The starting design was an antibody Fv against a thioesterase domain-containing protein from Dimargaritaceae.

Target: MPLHHVRTVFRRFIRHNGFDAAILAQLAIIEATPGRVVCQVPVQQENTNRLGTAHGGWLATIVDVAGSLSIASYGRDKTGVSVDINTSYLSAAKLGDMLTVDAVCLKLGRNLAFTQVDLKVGEKQVATGRHTKHLGGQPPHPAKPEPSS

Starting design: VH: DVQLQESGPSLVKPSQTLSLTCSVTGDPKKNQHSSWIRKFPGNRLEYMGFVNDAEYAKYNPSLKSRISITRDTSKNQYYLDLNSVTTEDTATYYCANNLLAYWGQGTLVTVSA VL: DIVLTQSPATLSVTPGNSVSLSCRASQSIDLRVHWYQQKSHESPRLLIKYASIRESGIPSRFSGSGSGTDFTLSINSVETEDFGMYFCQQKGPFHTTFGGGTKLEIK

Here is the predicted structure of the unmutated complex.
Amino acid sequence: MPLHHVRTVFRRFIRHNGFDAAILAQLAIIEATPGRVVCQVPVQQENTNRLGTAHGGWLATIVDVAGSLSIASYGRDKTGVSVDINTSYLSAAKLGDMLTVDAVCLKLGRNLAFTQVDLKVGEKQVATGRHTKHLGGQPPHPAKPEPSS
Amino acid sequence: DVQLQESGPSLVKPSQTLSLTCSVTGDPKKNQHSSWIRKFPGNRLEYMGFVNDAEYAKYNPSLKSRISITRDTSKNQYYLDLNSVTTEDTATYYCANNLLAYWGQGTLVTVSA
Amino acid sequence: DIVLTQSPATLSVTPGNSVSLSCRASQSIDLRVHWYQQKSHESPRLLIKYASIRESGIPSRFSGSGSGTDFTLSINSVETEDFGMYFCQQKGPFHTTFGGGTKLEIK
């Protein structure tokens, strides 16, 4: 149930965004439970930098998308808009490697969702990221806090 | 391991639709995507397209007007439909994973009146 | 379209000798070349990906080299099970094409 739903949400992401389709069409969602999604994606030539290792921007896009999918794994159709994406690059992934992507929704609040995404090749940690999303329509107006809050 | 097997008719008449099924057994985590490739008489290989586990498909531009590649995730099956075939579509058809590391045994389809 | 030209079309070799198979691209494809073996009545088998990375389970006598437009598959000390067709393939973001093949046969 969560796996089928997450795959449906991923299809919408890549049908409505040519950038995501161009660089993530080879991403496979292999597990999904409420709050957690595991993906695999191969490092291809177009995903590498000049040194032949996975491009940092591509890895950050995986953090973006997989974090959003971990929110969708609760059965949500919409995963909100990004507030912050933070990615730390720990070691290289090489052309031809298979990345395992483990995305966890750490907290699903009323207005905000907090996710963590870990990227590995085998046991080697390649990158880790945090992706915070606003779940509602318009973001709260910062000039109108409640007086008592 | 992953096993892929093509099935469908071995003979199709011109102007009809060629329809093939790829059945995948073994570890489903190792074949989440499927590609179709054909080999013409004379050993020429042509990549036809793929479909991923989210049902996103991408096709060879030369076939885009007549090809459809789909999947049924509940059955771990992938489907090829090629419309309006001619004798030039006679070939051995293979399904393979998205990395083209695992291939089916192939099925010969002859298009003949 | 990117055309891959393989040469020679047929290569005859005595088992134990070494051979090199050529794949030339009509324009630069960087490292986007993959090599396949297809024996009679079998499906293709991936040997080498991205010009030089040997697929798991492929014997070390197979190796690949090259970049840009000129690529080579080398087979050191050819064994009797190595005879068959060899294809190169390029995979770009929007196009996938195969070479015409080289038949490796016993001399």

Binder residues carry H: (heavy chain) or L: (light chain), target residues have no prefix, and numbering is sequential along each chain. CDR-H2 lay against the helix bearing R7, R11 and I14, while CDR-H1 covered Q26 to E31. CDR-H3 reached Q26 and P42, and the light chain met Q44, Q45 and L95.

All structures and binding effects described here came from computation rather than experiment. Each step modified the incumbent, the best design so far, and was compared with it.

## Step 1

H:N52W replaced a hydrogen bond donor to the A25 backbone, and H:D53Y removed an aspartate that formed a salt bridge with R7, touched A28 and bonded to the I29 backbone. Predicted affinity fell sharply. No reliable pose emerged, perhaps because large aromatics fitted poorly where short polar groups had sat.

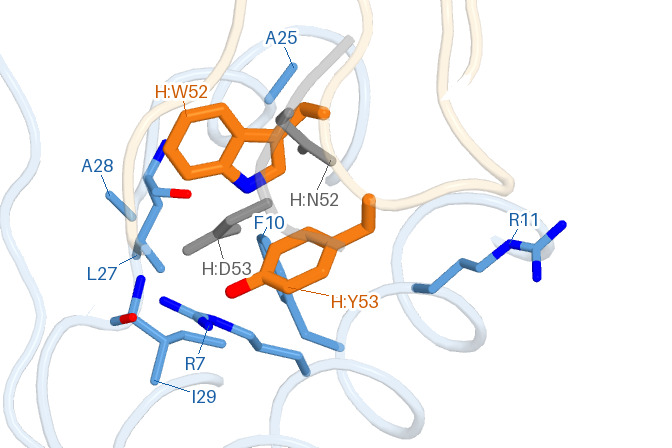
H:D53Y and H:N52W overlaid on the earlier pose near R7, A25 and I29, with old side chains gray, new ones orange and target residues blue. Throughout, dashed lines are the polar contacts of just the one model drawn; the text counts only contacts that most of the models share.

## Step 2

This step combined H:H33I, H:N98Y, L:Y50W and L:I53L. H:H33 had contacted Q26, L27 and A28, H:N98 had bonded to Q26, L:Y50 had rested on Q44, L95 and G96, and L:I53 had grazed L95.

The variant scored far above the start and became the incumbent. H:Y98 spanned Q26, P42 and Q44, hydrogen-bonding to Q44, and L:W50 covered Q44, Q45 and L95. H:I33 kept only Q26, while L:L53 stayed peripheral. Broader aromatic packing around Q44 probably helped, though no substitution was isolated.

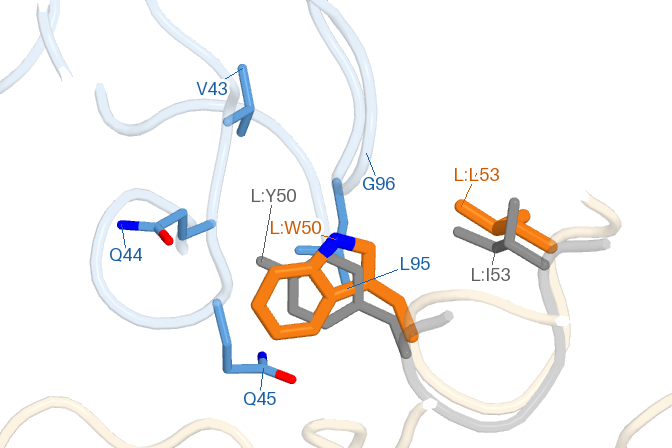
L:Y50W and L:I53L beside Q44, Q45 and L95.

## Step 3

H:K29G removed a lysine that touched I30 and paired with E31, while H:D53I removed the partner of R7. Together they were predicted to weaken binding greatly. The complex could not be placed confidently, plausibly because neither replacement could sustain a salt bridge.

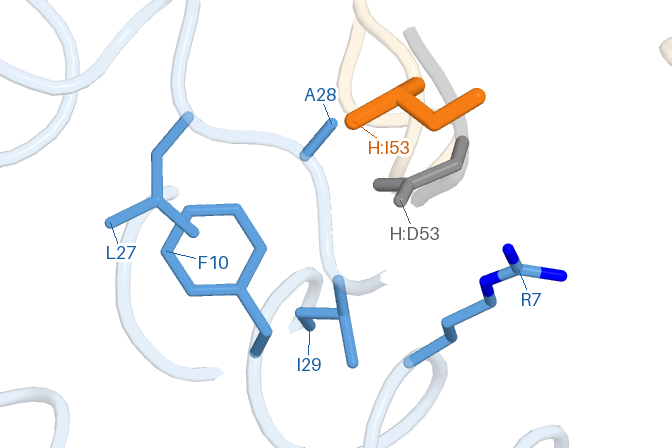
H:D53I near R7, A28 and I29.

## Step 4

H:N31Y changed a residue with no stable target contact, and L:D30Q changed one resting on Q45. The pair outperformed the incumbent in silico and was carried forward. H:Y31 still lacked a steady partner and L:Q30 still touched Q45, so the contacts did not explain the gain.

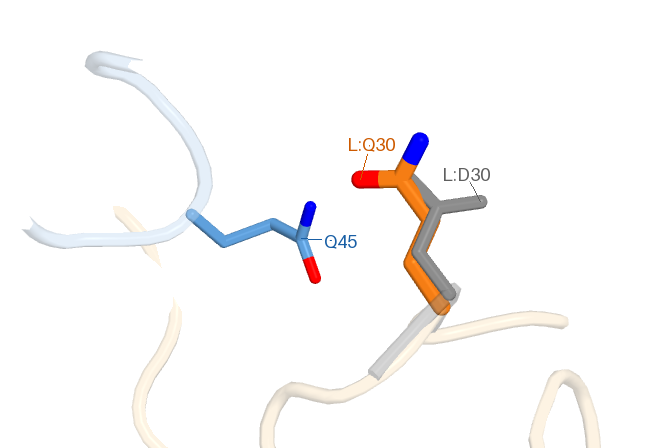
L:D30Q beside Q45.

## Step 5

H:D53R, H:Y56L, L:R32F and L:L53V came together. H:D53 had paired with R7, and H:Y56 had covered I14, N17, A21 and A25. L:R32 had touched Q45 and paired with E46, while L:L53 had brushed L95 and G96.

The set was expected to reduce affinity severely and gave no dependable pose. Likely costs included the lost salt bridges and a positive charge facing R7.

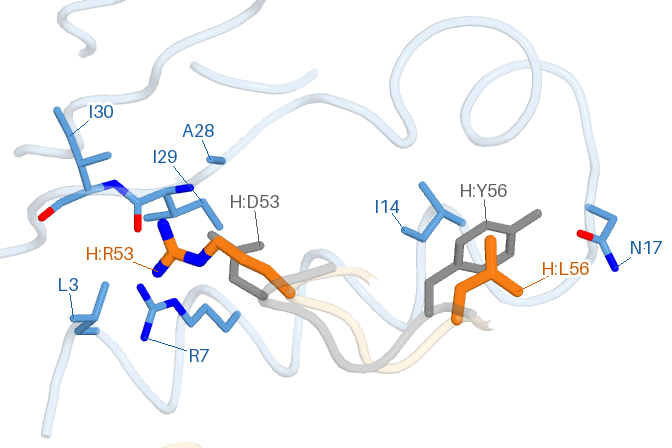
H:D53R and H:Y56L superimposed on the earlier pose near R7, I14 and N17.

## Step 6

H:D53Q neutralized the partner of R7, and L:Q30N shortened a side chain lying on Q45. The variant scored below the incumbent. H:Q53 retained the packing and the I29 backbone bond but lost the salt bridge, suggesting that charge mattered here. L:N30 still touched Q45, while H:Y98 lost P42.

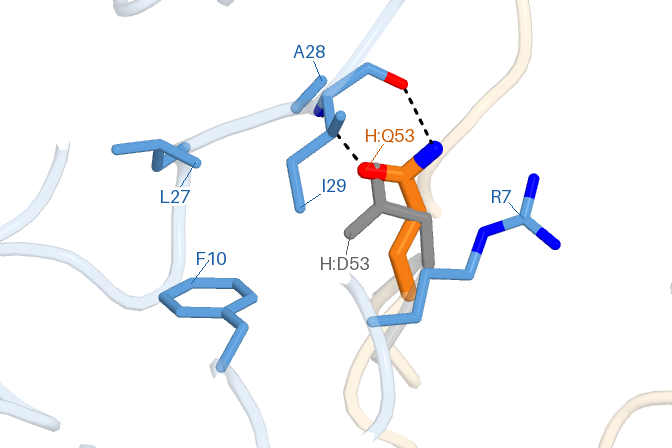
H:D53Q beside R7, A28 and I29.

## Step 7

H:I33H restored histidine where isoleucine had touched Q26, and H:F50W enlarged a ring resting on A25. Predicted affinity rose, making this the new incumbent.

H:H33 bonded to the Q26 backbone and packed against Q26 and A28, while H:W50 stayed on A25. H:Q32 traded its R7 bond for Q40 and M98 contacts, and H:D53 lost A28 and I29. A polar ring may have suited the exposed backbone better than isoleucine, although tryptophan could share the credit.

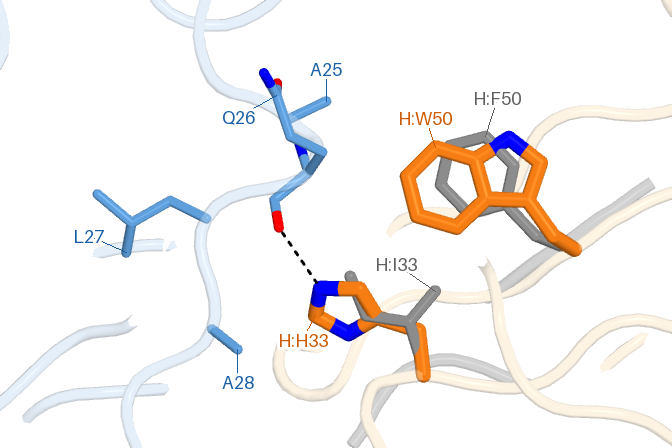
H:I33H and H:F50W beside A25, Q26 and A28.

## Step 8

H:A54E put an acid where alanine had touched R7 and R11, and L:W50Y shrank the ring covering Q44, Q45 and L95. This design underperformed badly in silico. H:E54 added F10 contact but formed no salt bridge with either arginine, and H:D53 lost R7. L:Y50 touched only L95 and G96. Crowding at the helix and uncovered glutamines were both plausible causes.

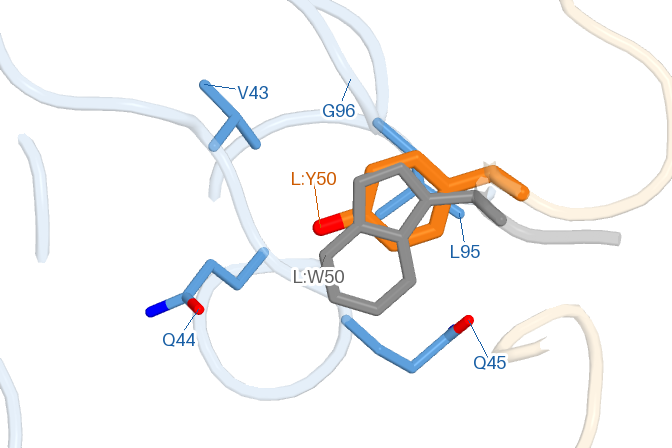
L:W50Y near Q44, Q45, L95 and G96.

## Step 9

The substitutions were H:K29R, H:A54L, H:Y56R and L:L31G. H:K29 had engaged I30 and E31, H:A54 had touched R7 and R11, and H:Y56 had spanned I14, R15, N17, A21 and A25. L:L31 had contacted Q45 and L95.

Predicted affinity dropped steeply, leaving no trustworthy pose. Added bulk and positive charge beside an arginine-rich helix may have contributed.

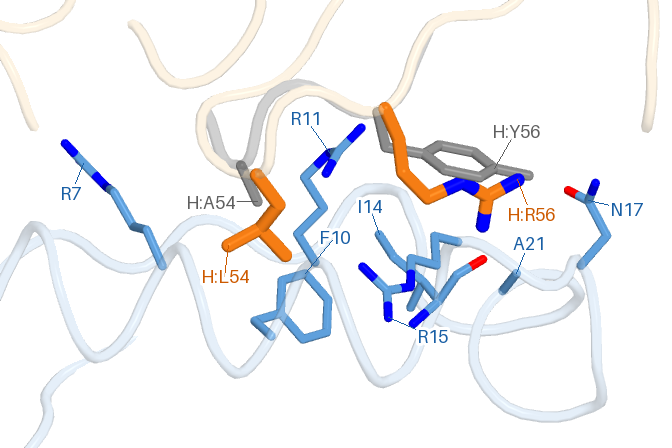
H:Y56R and H:A54L laid over the earlier pose near R7, R11, I14 and R15.

## Step 10

H:H33Y replaced the histidine on Q26 and A28, while L:W50Y again replaced the tryptophan on Q44, Q45 and L95. The result scored far below the incumbent. H:Y33 bonded to the backbone of Q26, L27 and A28, but L:Y50 left both glutamines and L:K91 lost its Q44 bond. The extra backbone bonds apparently did not compensate.

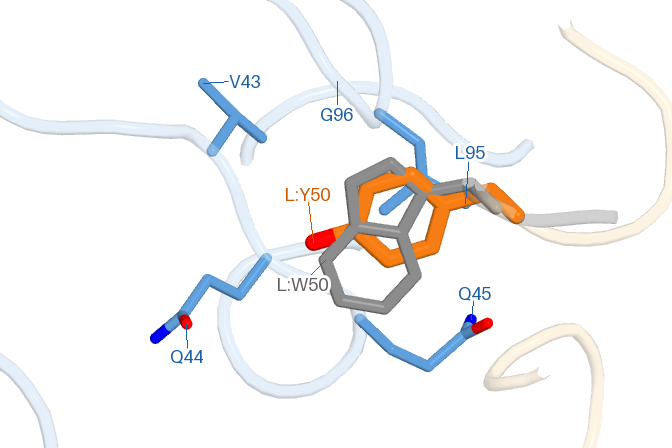
L:W50Y beside Q44, Q45 and L95.

## Step 11

H:Y98H altered the tyrosine spanning Q26, P42 and Q44, and L:L31I altered a residue that touched L95 and bonded through its backbone to Q45. The pair was predicted to weaken binding substantially.

H:H98 only skimmed Q26 and Q44, probably lacking tyrosine's reach. L:I31 packed on Q45 but lost both earlier interactions, and the salt bridge from H:K29 to E31 disappeared.

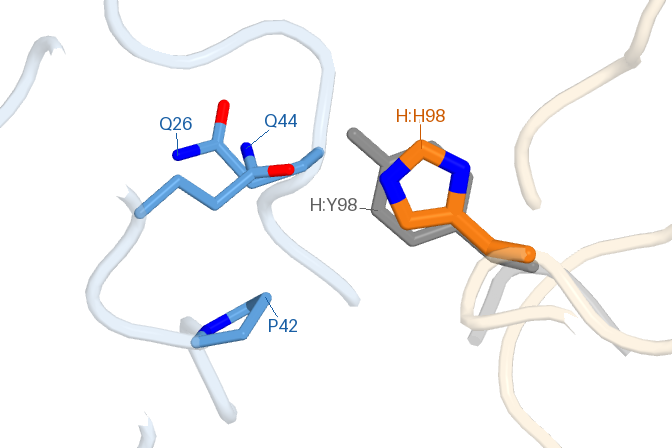
H:Y98H near Q26, P42 and Q44.

## Step 12

H:H33Y, H:A54E and L:W50Y recurred alongside L:Q30G. The old residues had touched, respectively, Q26 and A28; R7 and R11; Q44, Q45 and L95; and Q45. A large fall in predicted affinity followed. Without a credible pose, no single cause could be identified.

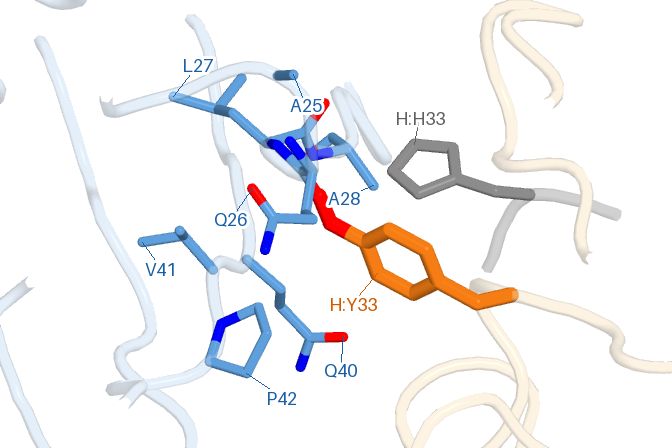
H:H33Y near Q26, L27 and A28.

## Step 13

H:A54T added a branched side chain against R7 and R11, and H:Y98K removed the ring over Q26, P42 and Q44. The combination was expected to reduce affinity markedly. H:T54 gained F10, but H:K98 made only glancing contact with Q26 and Q44, and H:H33 lost its Q26 backbone bond. Flexible lysine seemed a poor substitute for tyrosine's flat face.

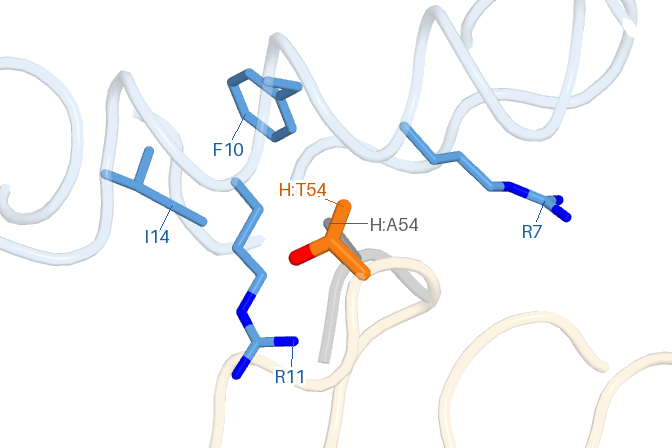
H:A54T beside R7, F10 and R11.

## Step 14

L:L31F and L:W50I changed residues that both contacted Q45 and L95, with the tryptophan also covering Q44. In silico, the variant underperformed by a wide margin. L:F31 found no lasting contact, L:I50 kept only L95, and L:R32 lost E46. Moving the aromatic bulk between loops seemingly loosened the light chain's hold.

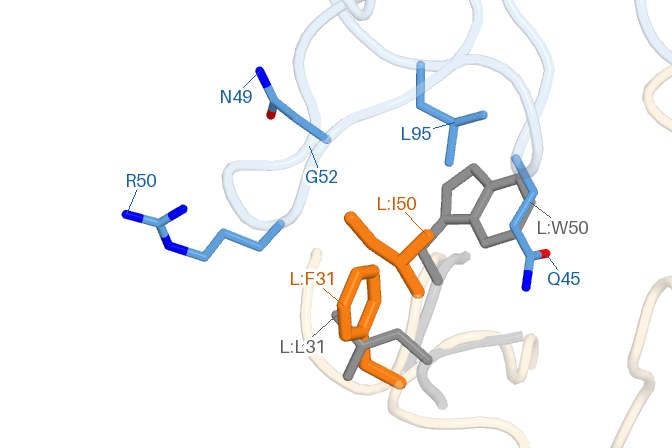
L:W50I and L:L31F near Q45 and L95, with the old binder overlaid on the new pose.

## Step 15

H:H33Y enlarged the ring on Q26 and A28, while H:Y56G deleted the side chain spanning I14, R15, N17, A21 and A25. Predicted affinity fell heavily, and the pose was uncertain. Losing that broad tyrosine contact was a likely factor, though H:H33Y could also have contributed.

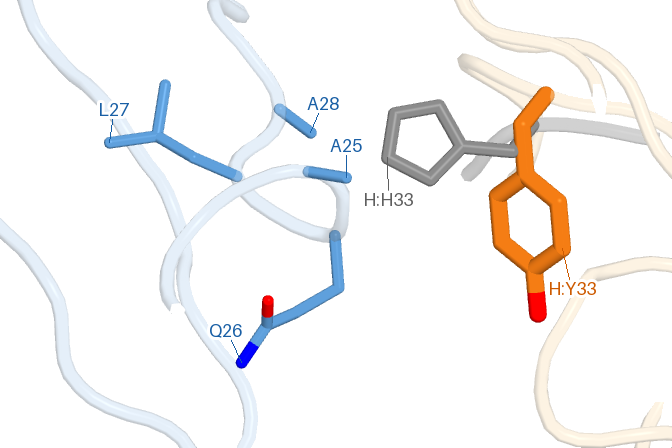
H:H33Y superimposed on the earlier pose near Q26 and A28.

## Step 16

H:Y56I replaced that same tyrosine, which also hydrogen-bonded to N17, and H:L99Y replaced a leucine on P42. The design scored far lower than the incumbent. H:I56 reached only R11 and I14. H:Y99 kept P42 and added M98, but H:Q32 lost M98 and H:W50 lost A25. Hydrophobicity alone appeared insufficient at H:56.

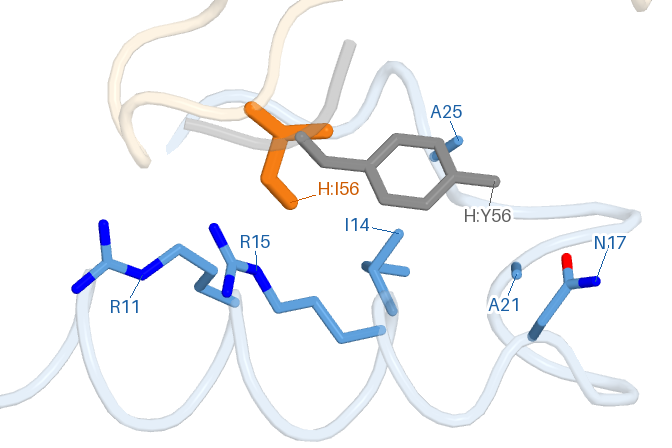
H:Y56I near R11, I14, N17 and A21.

## Step 17

L:R32N removed the arginine that touched Q45 and paired with E46, and L:W50A removed the ring over Q44, Q45 and L95. The pair was predicted to weaken binding. L:N32 bonded to Q45 but lost E46, L:A50 retained only L95, and L:Q30 and L:L31 lost their contacts.

Reduced coverage probably cost affinity in the model. However, the decline was smaller than with other L:W50 replacements, suggesting that their accompanying substitutions also mattered.

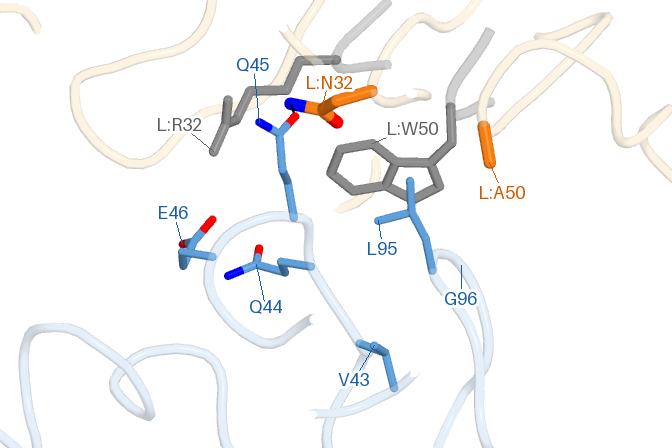
L:W50A and L:R32N beside Q44, Q45, E46 and L95.

## The final design

The step 7 design was the overall best, scoring far above the start with a confidently predicted interface. It carried H:N31Y, H:F50W, H:N98Y, L:D30Q, L:Y50W and L:I53L.

Final design: VH: DVQLQESGPSLVKPSQTLSLTCSVTGDPKKYQHSSWIRKFPGNRLEYMGWVNDAEYAKYNPSLKSRISITRDTSKNQYYLDLNSVTTEDTATYYCANYLLAYWGQGTLVTVSA VL: DIVLTQSPATLSVTPGNSVSLSCRASQSIQLRVHWYQQKSHESPRLLIKWASLRESGIPSRFSGSGSGTDFTLSINSVETEDFGMYFCQQKGPFHTTFGGGTKLEIK

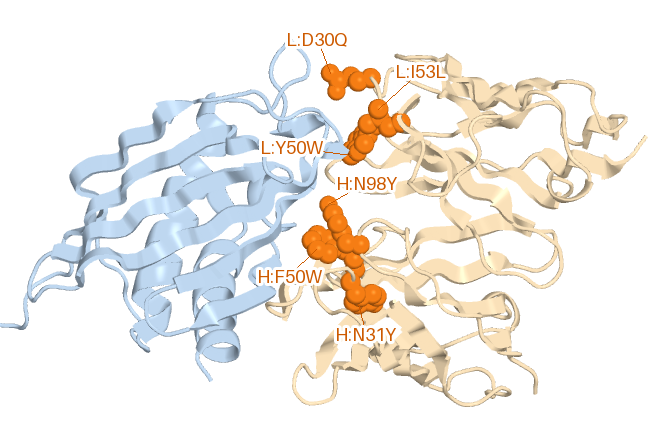
The final complex, with the target pale blue, the binder pale orange and side chains differing from the start as orange spheres.

## What the predictions favored

Substitutions always came in groups, so individual preferences remained inferences. The predictions favored broad aromatics able to hydrogen-bond: H:Y56 across I14 to A25, H:Y98 across Q26, P42 and Q44, and L:W50 over Q44, Q45 and L95. They also favored complementary charges, most clearly H:D53 facing R7, and more tentatively H:K29 facing E31 and L:R32 facing E46.

The best design placed histidine at H:33 against the Q26 backbone, tryptophan at H:50 on A25, small alanine at H:54 against the helix, and leucine at L:31 on L95. The modelled results argued against removing the charge at H:53, enlarging H:54, putting tyrosine at H:33, or trading the aromatics at H:56, H:98 and L:50 for smaller or flexible side chains.